The target is an ANTAR domain-containing protein from Mycobacteriaceae, and the sequence used here may be just one domain of it. The site is a largely helical surface, where a hydrophobic patch is bordered by polar and charged side chains and runs into a loop near the C-terminus. The binder is a 115-residue nanobody. All structures and binding effects here are computed, and none has been measured.

Target sequence: ASAFSDLLSVLQSRGAIEQAKGALMGRVGCDAEQAWNILRRASQQFNVKLRELAVALIEHISGAPAEQPRTPARIAPDQPARTAARLLWSAMAESARPRGRSD

Starting nanobody: QVQLQESGGGLVQAGGSLRLSCAASGSISSEASMTWYRQAPGKQREWVATMMFGGLKFYASSVEGRFTLSRDNAKNTVYLQMNSLKPEDTAVYYCNLNNNGRNYWGQGTQVTVSS

This is the structural model for those sequences.
């Protein structure tokens, strides 16, 4: 692969990873360092590349294929990545209770 | 229907230890997970630690190294061993169970750490 293609892959990977971190921060109320550690440890435990897990997580949350640049570095997560994403998302409880109307 | 019971809270001096329990009743999925949260007066609820039913554990950075999750599958119970407690750990600790996509909350147990 060209040096340009490698750079595009890195930039795309950073986008999906940052989106997945943001989703976890909103889900559990953790900070970015904690979200990163959750993703990294899940990637290691499920033996799924971090970039693959991140894209799969975003697709699980949205219910649709992730929007990705038209670069050759597009990611199509396989079944192990999709399973890891589902299990991880299900395991993380929402941090806030549904808000009721205050009186 | 799943119900949760937290126990093990109390008053302890800084540097001390407590062990919290979260016991679930009812039918629990093999993919279920348990999460501890805590809330101090006047503060937002804070994530503490998560145990995925397969044994994978995650900890907030503020407690990693001091708090340890474990479980007893026969009793459907997850434990939070809290060592080297600090006054900043003072809060009501809540257990959450995610079971088949549904979230169940316990009533909370008070932990108070005096200096």
């Amino acid at each position: 692969a060209s040096a340009f293609s490698d750079l595009l892959s890195v930039l795309q990977s950073r986008g999906a990873i940052e989106q997945a971190k943001g989703a976890l921060m909103g889900r559990v109320g953790c900070d970015a360092e904690q979200a990163w550690n959750i993703l990294r440890r899940a990637s290691q435990q499920f033996n799924v590349k971090l970039r693959e897990l991140a894209v799969a997580l975003i697709e699980h949350i949205s219910g649709a294929p992730a929007e990705q640049p038209r670069t050759p570095a597009r990611i199509a997560p396989d079944q192990p990545a999709r399973t890891a994403a589902r299990l991880l998302w299900s395991a993380m409880a929402e941090s806030a209770r549904p808000r009721g109307r205050s009186d | 229907q799943v119900q949760l019971q937290e126990s093990g809270g109390g008053l302890v001096q800084a540097g001390g230890s407590l062990r919290l329990s979260c016991a679930a009743s009812g039918s629990i999925s093999s993919e279920a997970s348990m999460t501890w949260y805590r809330q101090a007066p006047g503060k937002q609820r804070e994530w503490v630690a998560t145990m995925m039913f397969g044994g994978l554990k995650f900890y907030a950075s503020s407690v990693e190294g001091r708090f340890t999750l474990s479980r007893d599958n026969a009793k459907n119970t997850v434990y939070l061993q809290m060592n080297s407690l600090k006054p900043e750990d003072t809060a009501v600790y809540y257990c959450n169970l995610n079971n088949n996509g549904r979230n169940y909350w316990g009533q909370g147990t008070q932990v108070t750490v005096s200096s």

Residues are numbered sequentially along each chain, without an antibody numbering scheme. In the starting model, the nanobody's CDR2 lies against target helix residues including Ile38, Phe46, Leu87 and Ala91, while its CDR1, CDR3 and framework add contacts around them. Each mutant carries one nanobody substitution and is compared with the reference, meaning the best design up to that point.

## Asn98Phe

Asn98Phe, in CDR3, reduces predicted binding. The asparagine hydrogen-bonds to the backbone of target Ser90, whereas the mutant cannot be placed on the target with confidence. A phenyl ring has no polar group to offer that backbone, which may explain the loss.

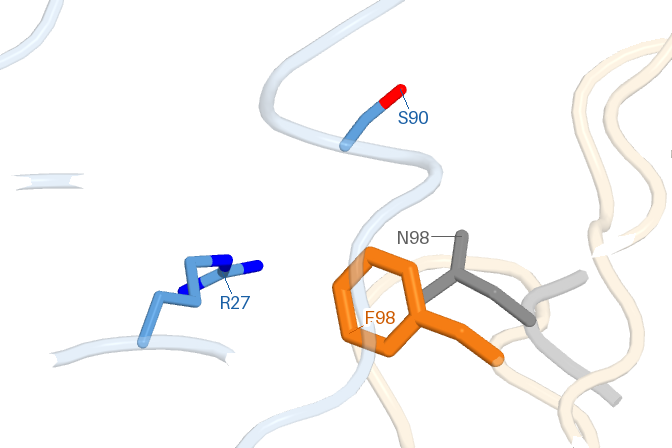
Asn98Phe beside target Arg27 and Ser90, with the old side chain in gray, the new one in orange and target residues in blue. Throughout, dashed lines are the polar contacts of just the one model drawn; the text counts only contacts that most of the models share.

## Met52Phe

Predicted binding is reduced by Met52Phe, in CDR2. Methionine rests against target Phe46, Leu87 and Ala91; the ring picks up Leu88 but gives up Phe46. Nanobody Arg45 and Asn96 also lose their hold on the target loop, suggesting that the rigid ring shifts how the binder sits.

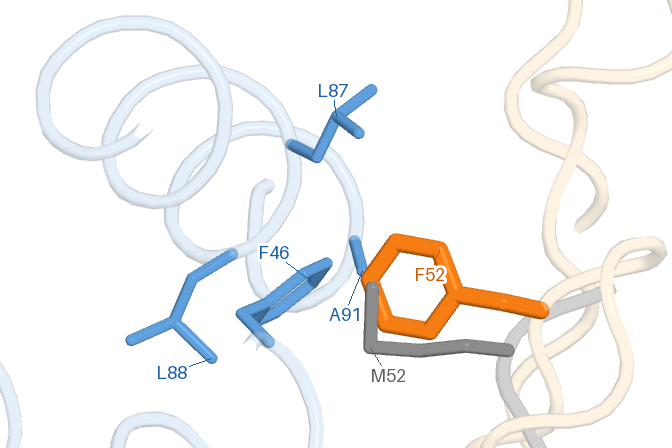
Met52Phe with target Phe46, Leu87, Leu88 and Ala91.

## Met52Asp

Met52Asp gives a predicted loss. No reliable binding arrangement emerges once the methionine is replaced by this short, charged side chain. Burying a carboxylate among target Phe46, Leu87 and Ala91 would probably strip it of water without supplying a polar partner.

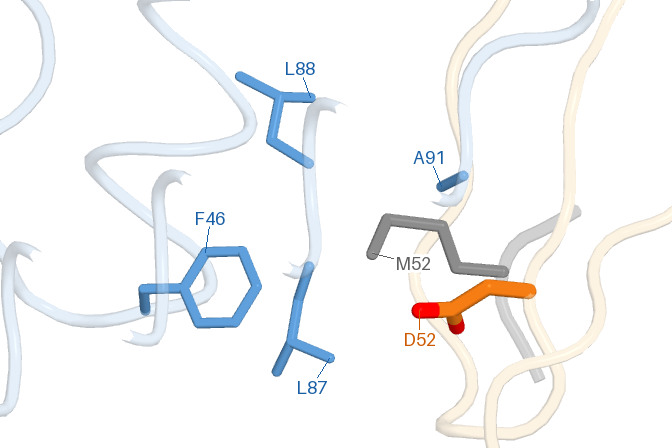
Met52Asp next to the target's Phe46, Leu87, Leu88 and Ala91.

## Thr50Trp

With Thr50Trp, also in CDR2, predicted binding is greatly reduced. Threonine fits against target Ala91 and Met92, but the tryptophan mutant has no dependable docked model. The indole is likely too large for this space.

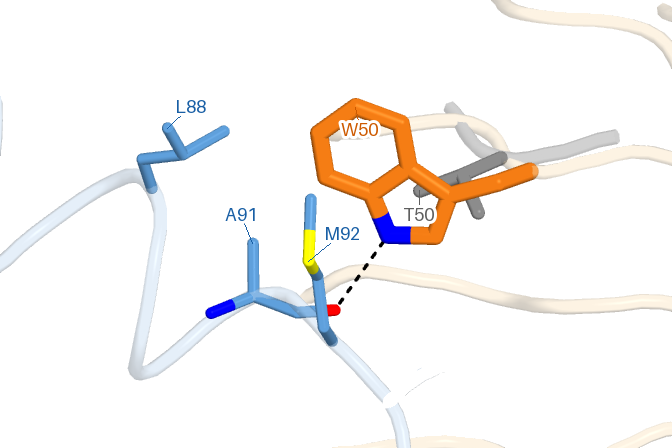
Thr50Trp with target Leu88, Ala91 and Met92.

## Tyr59Gln

Tyr59Gln leaves predicted binding essentially unchanged. Neither side chain at this CDR2 position makes lasting contact with the target, consistent with the small effect. The reference keeps its tyrosine.

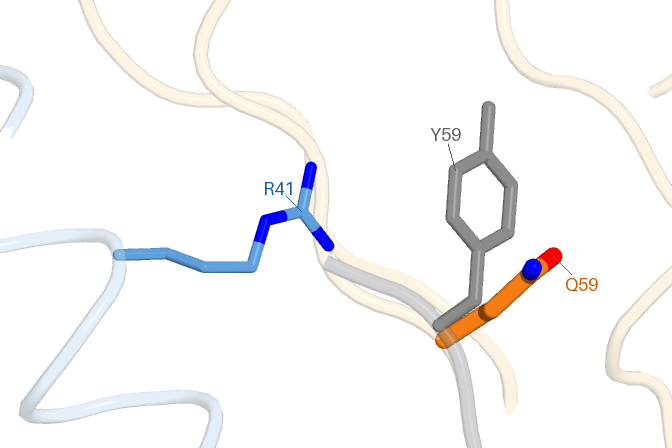
Tyr59Gln and target Arg41.

## Met52Leu

Met52Leu results in a predicted loss. Leucine retains the contact with target Ala91 but misses Phe46 and Leu87. It is hydrophobic like methionine, so its shorter, branched shape is the likely drawback.

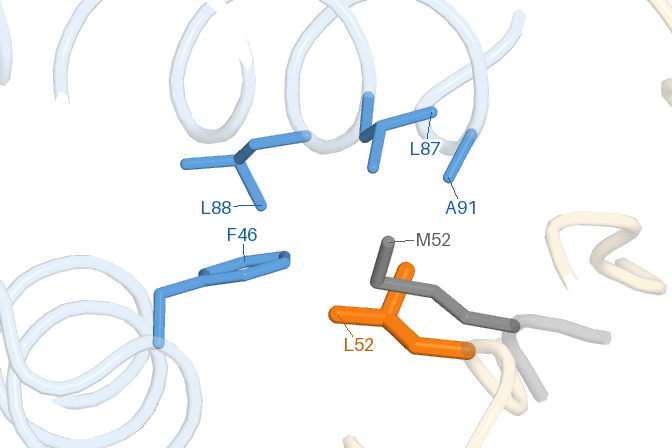
Met52Leu alongside target Phe46, Leu87, Leu88 and Ala91.

## Ser33Gly

Ser33Gly, in CDR1, improves predicted binding. Serine lies against target Ala91 and hydrogen-bonds to its backbone, while glycine only grazes that residue. However, nanobody Met52 now also reaches target Leu88. Removing the side chain may let the binder settle more closely on the helix, outweighing the lost bond. This mutant becomes the reference.

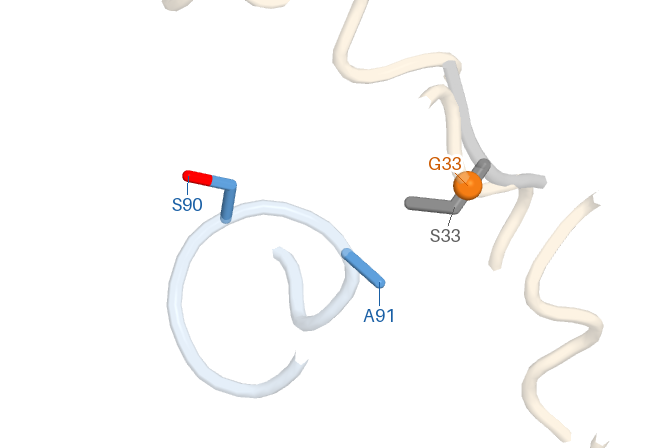
Ser33Gly with target Ser90 and Ala91.

## Thr35Pro

Predicted binding is reduced with Thr35Pro, at the end of CDR1. Both residues contact target Ala93. Elsewhere, nanobody Phe53 gains target Leu87, and nanobody Leu56 loses target Phe46. These changes do not clearly explain the result, though proline may disturb the strand by removing a backbone NH.

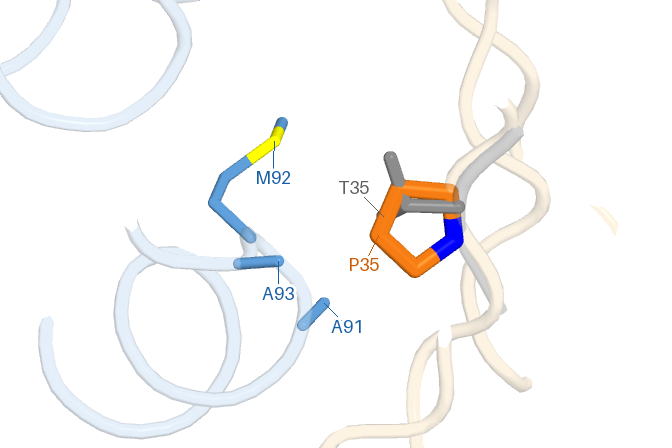
Thr35Pro near target Ala91, Met92 and Ala93.

## Thr35Tyr

Thr35Tyr brings a large predicted loss. The reference threonine sits against target Ala93, but with tyrosine the complex is no longer modelled with confidence. The ring probably crowds the target loop where it crosses the nanobody.

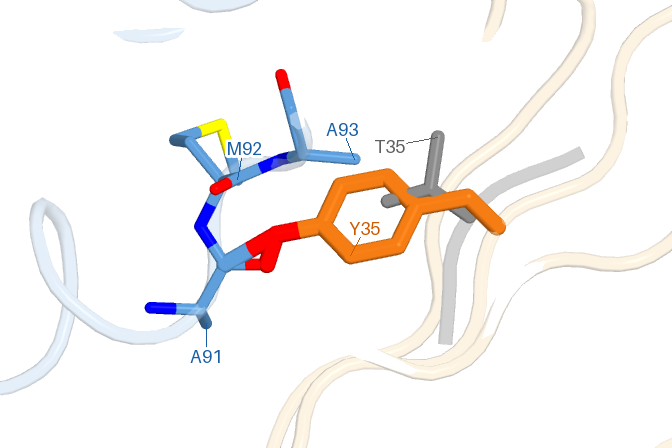
Thr35Tyr with the target's Ala91, Met92 and Ala93.

## Glu31Met

Glu31Met, in CDR1, reduces predicted binding. Glutamate forms a salt bridge with target Arg86 and leans on Leu87, whereas methionine finds no steady partner. A new contact between nanobody Ala32 and target Ser90 apparently cannot make up for the missing charge pair.

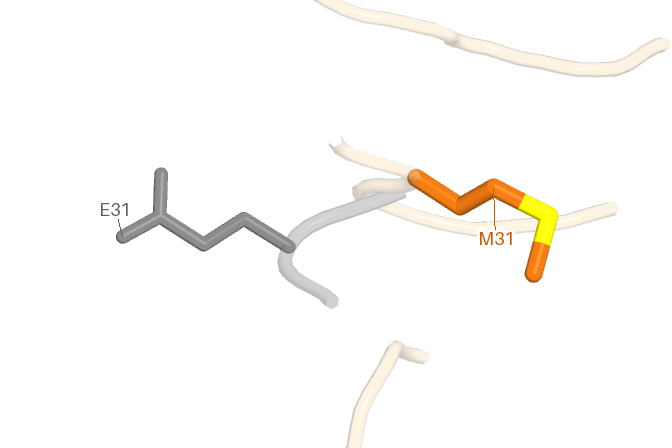
Glu31Met, with the old binder laid onto the new pose and no target residue close enough to draw.

## Met52Phe with Gly33

Made in the Gly33 reference, Met52Phe greatly reduces predicted binding. Methionine here spans target Phe46, Leu87, Leu88 and Ala91, of which the ring keeps only Leu87 and Ala91. Nanobody Phe58, Ala60 and Asn98 gain contacts, while Arg45 and Trp105 lose theirs with target Arg97 and Pro98. The penalty may be larger than before because methionine now fits the patch more fully.

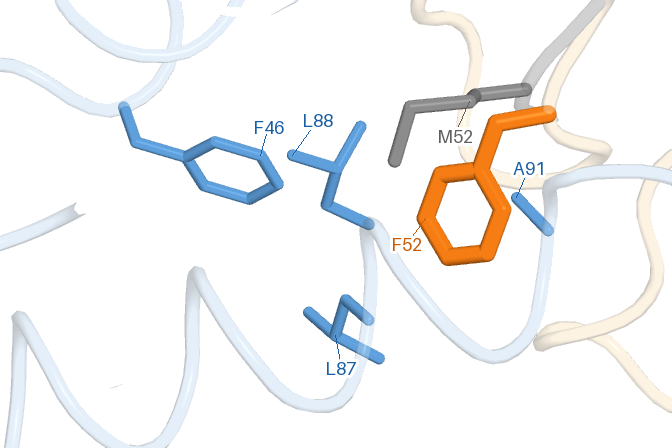
Met52Phe among target Phe46, Leu87, Leu88 and Ala91.

## Gly33Val

Gly33Val causes a large predicted loss. Glycine just brushes target Ala91, and with valine the binder's placement becomes uncertain. A branched side chain plausibly holds CDR1 away from the helix.

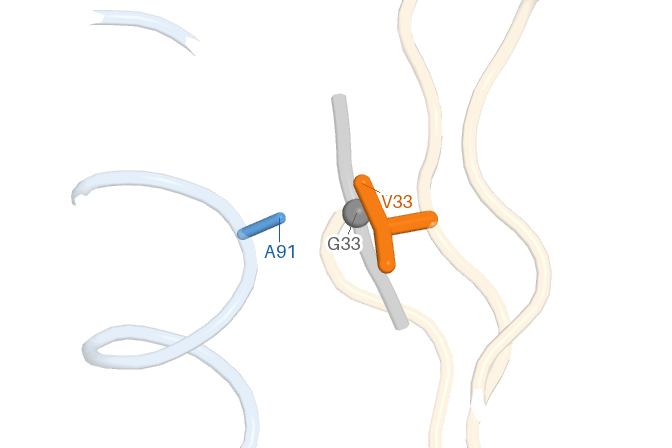
Gly33Val and target Ala91.

## Met52Leu with Gly33

Predicted binding is sharply reduced when Met52Leu is made in the Gly33 reference. Leucine touches target Phe46 and Ala91 but not Leu87 or Leu88, and nanobody Trp105 loses target Pro98. Again, leucine seems unable to stretch across the patch as methionine does.

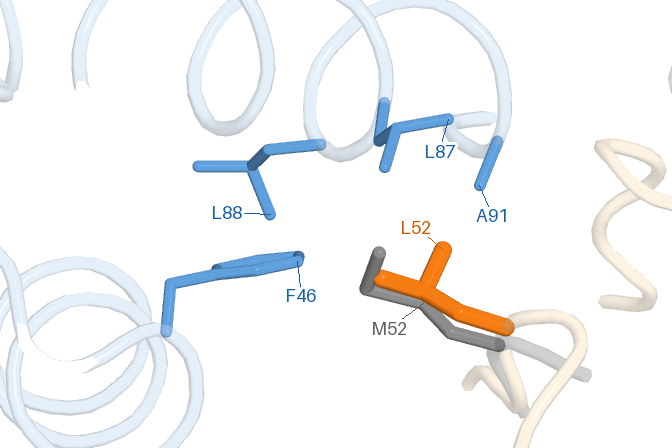
Met52Leu with the target's Phe46, Leu87, Leu88 and Ala91.

## Leu56His

Leu56His, in CDR2, yields a predicted gain. Histidine preserves leucine's packing against target Gln45 and Phe46 and adds a hydrogen bond to Gln45, which the backbone of nanobody Lys57 now bonds to as well. A polar ring seems well suited to this partly polar edge.

The effects spread further. Nanobody Tyr37 moves its hydrogen bond from the backbone of target Ala93 to that of Val28, and nanobody Arg45 and Asn98 lose packing against target Arg97 and Ser90, respectively. His56 joins Gly33 in the reference.

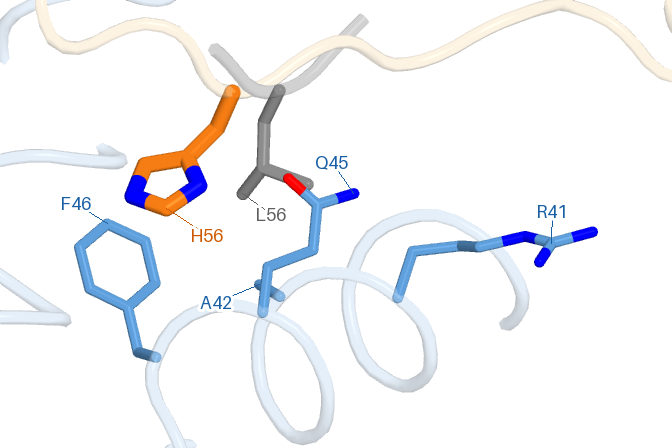
Leu56His with target Arg41, Ala42, Gln45 and Phe46.

## Ala32Thr

Ala32Thr, in CDR1, greatly reduces predicted binding. Alanine makes only a glancing contact with target Ala91, yet the threonine mutant yields no trustworthy complex. That contact does little to explain the loss; the branched side chain may alter the shape of CDR1.

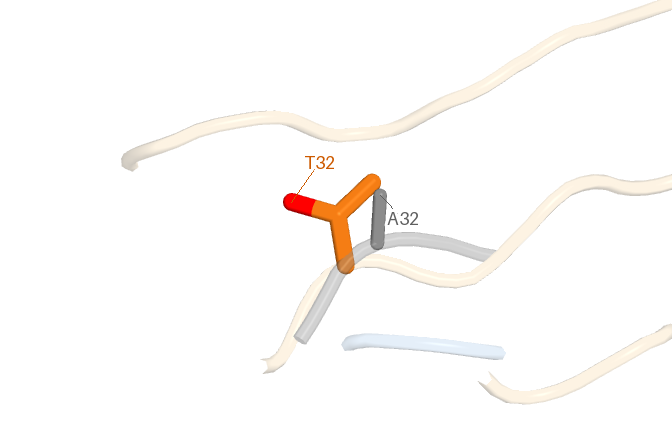
Ala32Thr, with no target residue near enough to be drawn.

## Thr50Gly

A large predicted loss follows Thr50Gly. Threonine supports target Met92 in the reference, and without it no convincing binding mode is found. Glycine may leave a gap or loosen the strand. Together with the tryptophan result, this suggests the position needs a side chain of modest size.

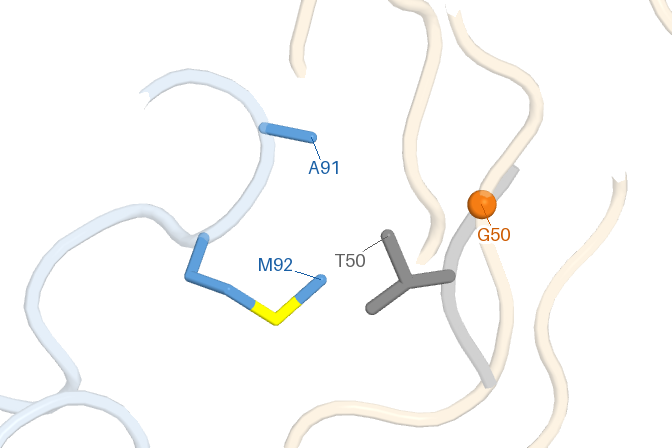
Thr50Gly beside target Ala91 and Met92.

## Gly33Asn

With Gly33Asn, predicted binding is greatly reduced. Glycine's light touch on target Ala91 gives way to a poorly defined complex. Polar asparagine fares badly just as nonpolar valine does, which points to size or backbone freedom as the constraint.

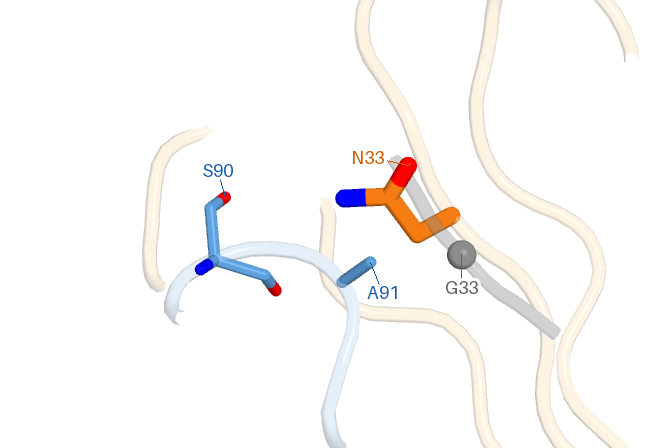
Gly33Asn near target Ser90 and Ala91.

## Asn98Arg

Predicted binding is improved by Asn98Arg. In the reference, asparagine hydrogen-bonds to the backbones of target Ser90 and Met92 and lies against Met92. Arginine gives up those bonds, but runs along Ala91 and Met92 and forms a salt bridge with target Glu94. This pairing, which phenylalanine could not offer, appears to outweigh the nearby positive charge of target Arg27. The reference now carries Gly33, His56 and Arg98.

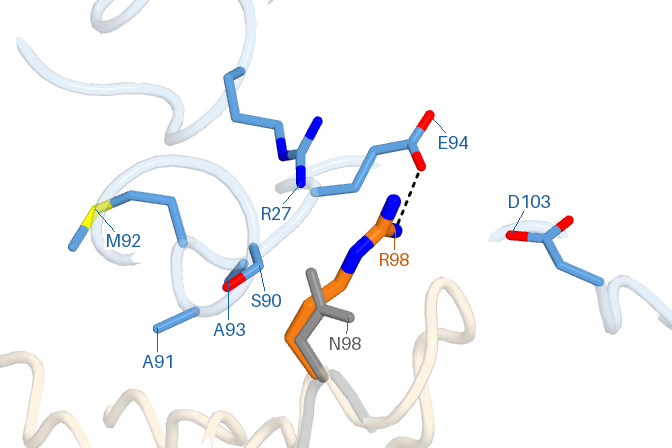
Asn98Arg with target residues including Arg27, Ala91, Met92 and Glu94.

## Gly33Thr

Gly33Thr produces a large predicted loss. Where glycine skims target Ala91, threonine leaves the nanobody without a well-defined position on the target. Restoring a serine-like hydroxyl does not help, probably because the side chain takes up too much room.

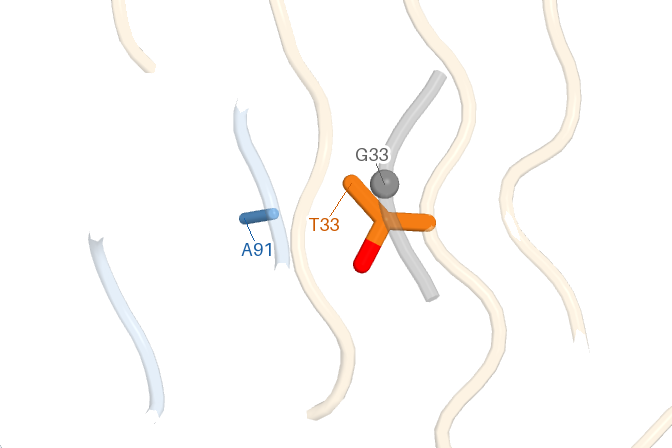
Gly33Thr and target Ala91.

## The best design and what the target favors

The best design is Ser33Gly/Leu56His/Asn98Arg. Its predicted binding is greatly improved over the starting nanobody, and its interface is modelled with confidence.

Final sequence: QVQLQESGGGLVQAGGSLRLSCAASGSISSEAGMTWYRQAPGKQREWVATMMFGGHKFYASSVEGRFTLSRDNAKNTVYLQMNSLKPEDTAVYYCNLRNNGRNYWGQGTQVTVSS

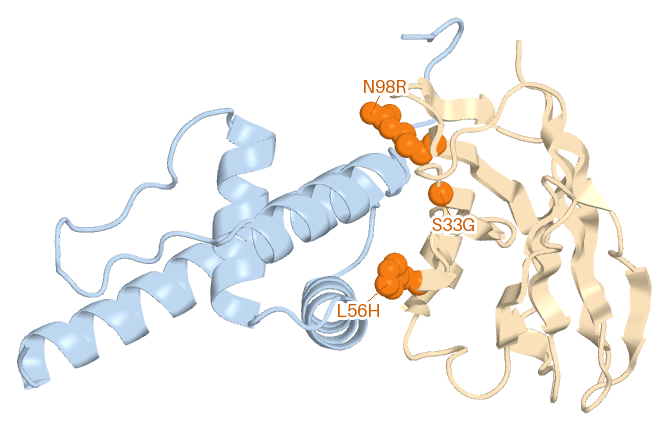
The whole final complex, with the target in pale blue, the nanobody in pale orange and side chains that differ from the start as orange spheres.

At the center of the site, the predictions favor a long, flexible, hydrophobic side chain: nanobody Met52 spans target Phe46, Leu87, Leu88 and Ala91. Around it they favor small residues, with Gly33 and Ala32 near target Ala91, Thr50 against Met92 and Thr35 against Ala93. Nanobody Phe58, Trp47 and Tyr37 add aromatic packing over target Leu88, Ile38 and Val28, and Trp105 covers the loop from Ser95 to Arg97, although none of these nanobody positions is tested by substitution.

At the rim, the predictions favor matching polar groups: an acid at nanobody position 31 for target Arg86, and arginine at 98 for target Glu94. Nanobody Glu64 also pairs with target Arg41 in the final model. Histidine is preferred to leucine at 56, beside target Gln45 and Phe46, though its hydrogen bond is absent from the final model and only the packing remains. Position 59 tolerates glutamine.

The predictions argue against any side chain tried at 33, threonine at 32, large rings at 35, 50 or 98, proline at 35 and glycine at 50. They also disfavor giving up the acid at 31, or replacing Met52 with a branched, aromatic or acidic residue.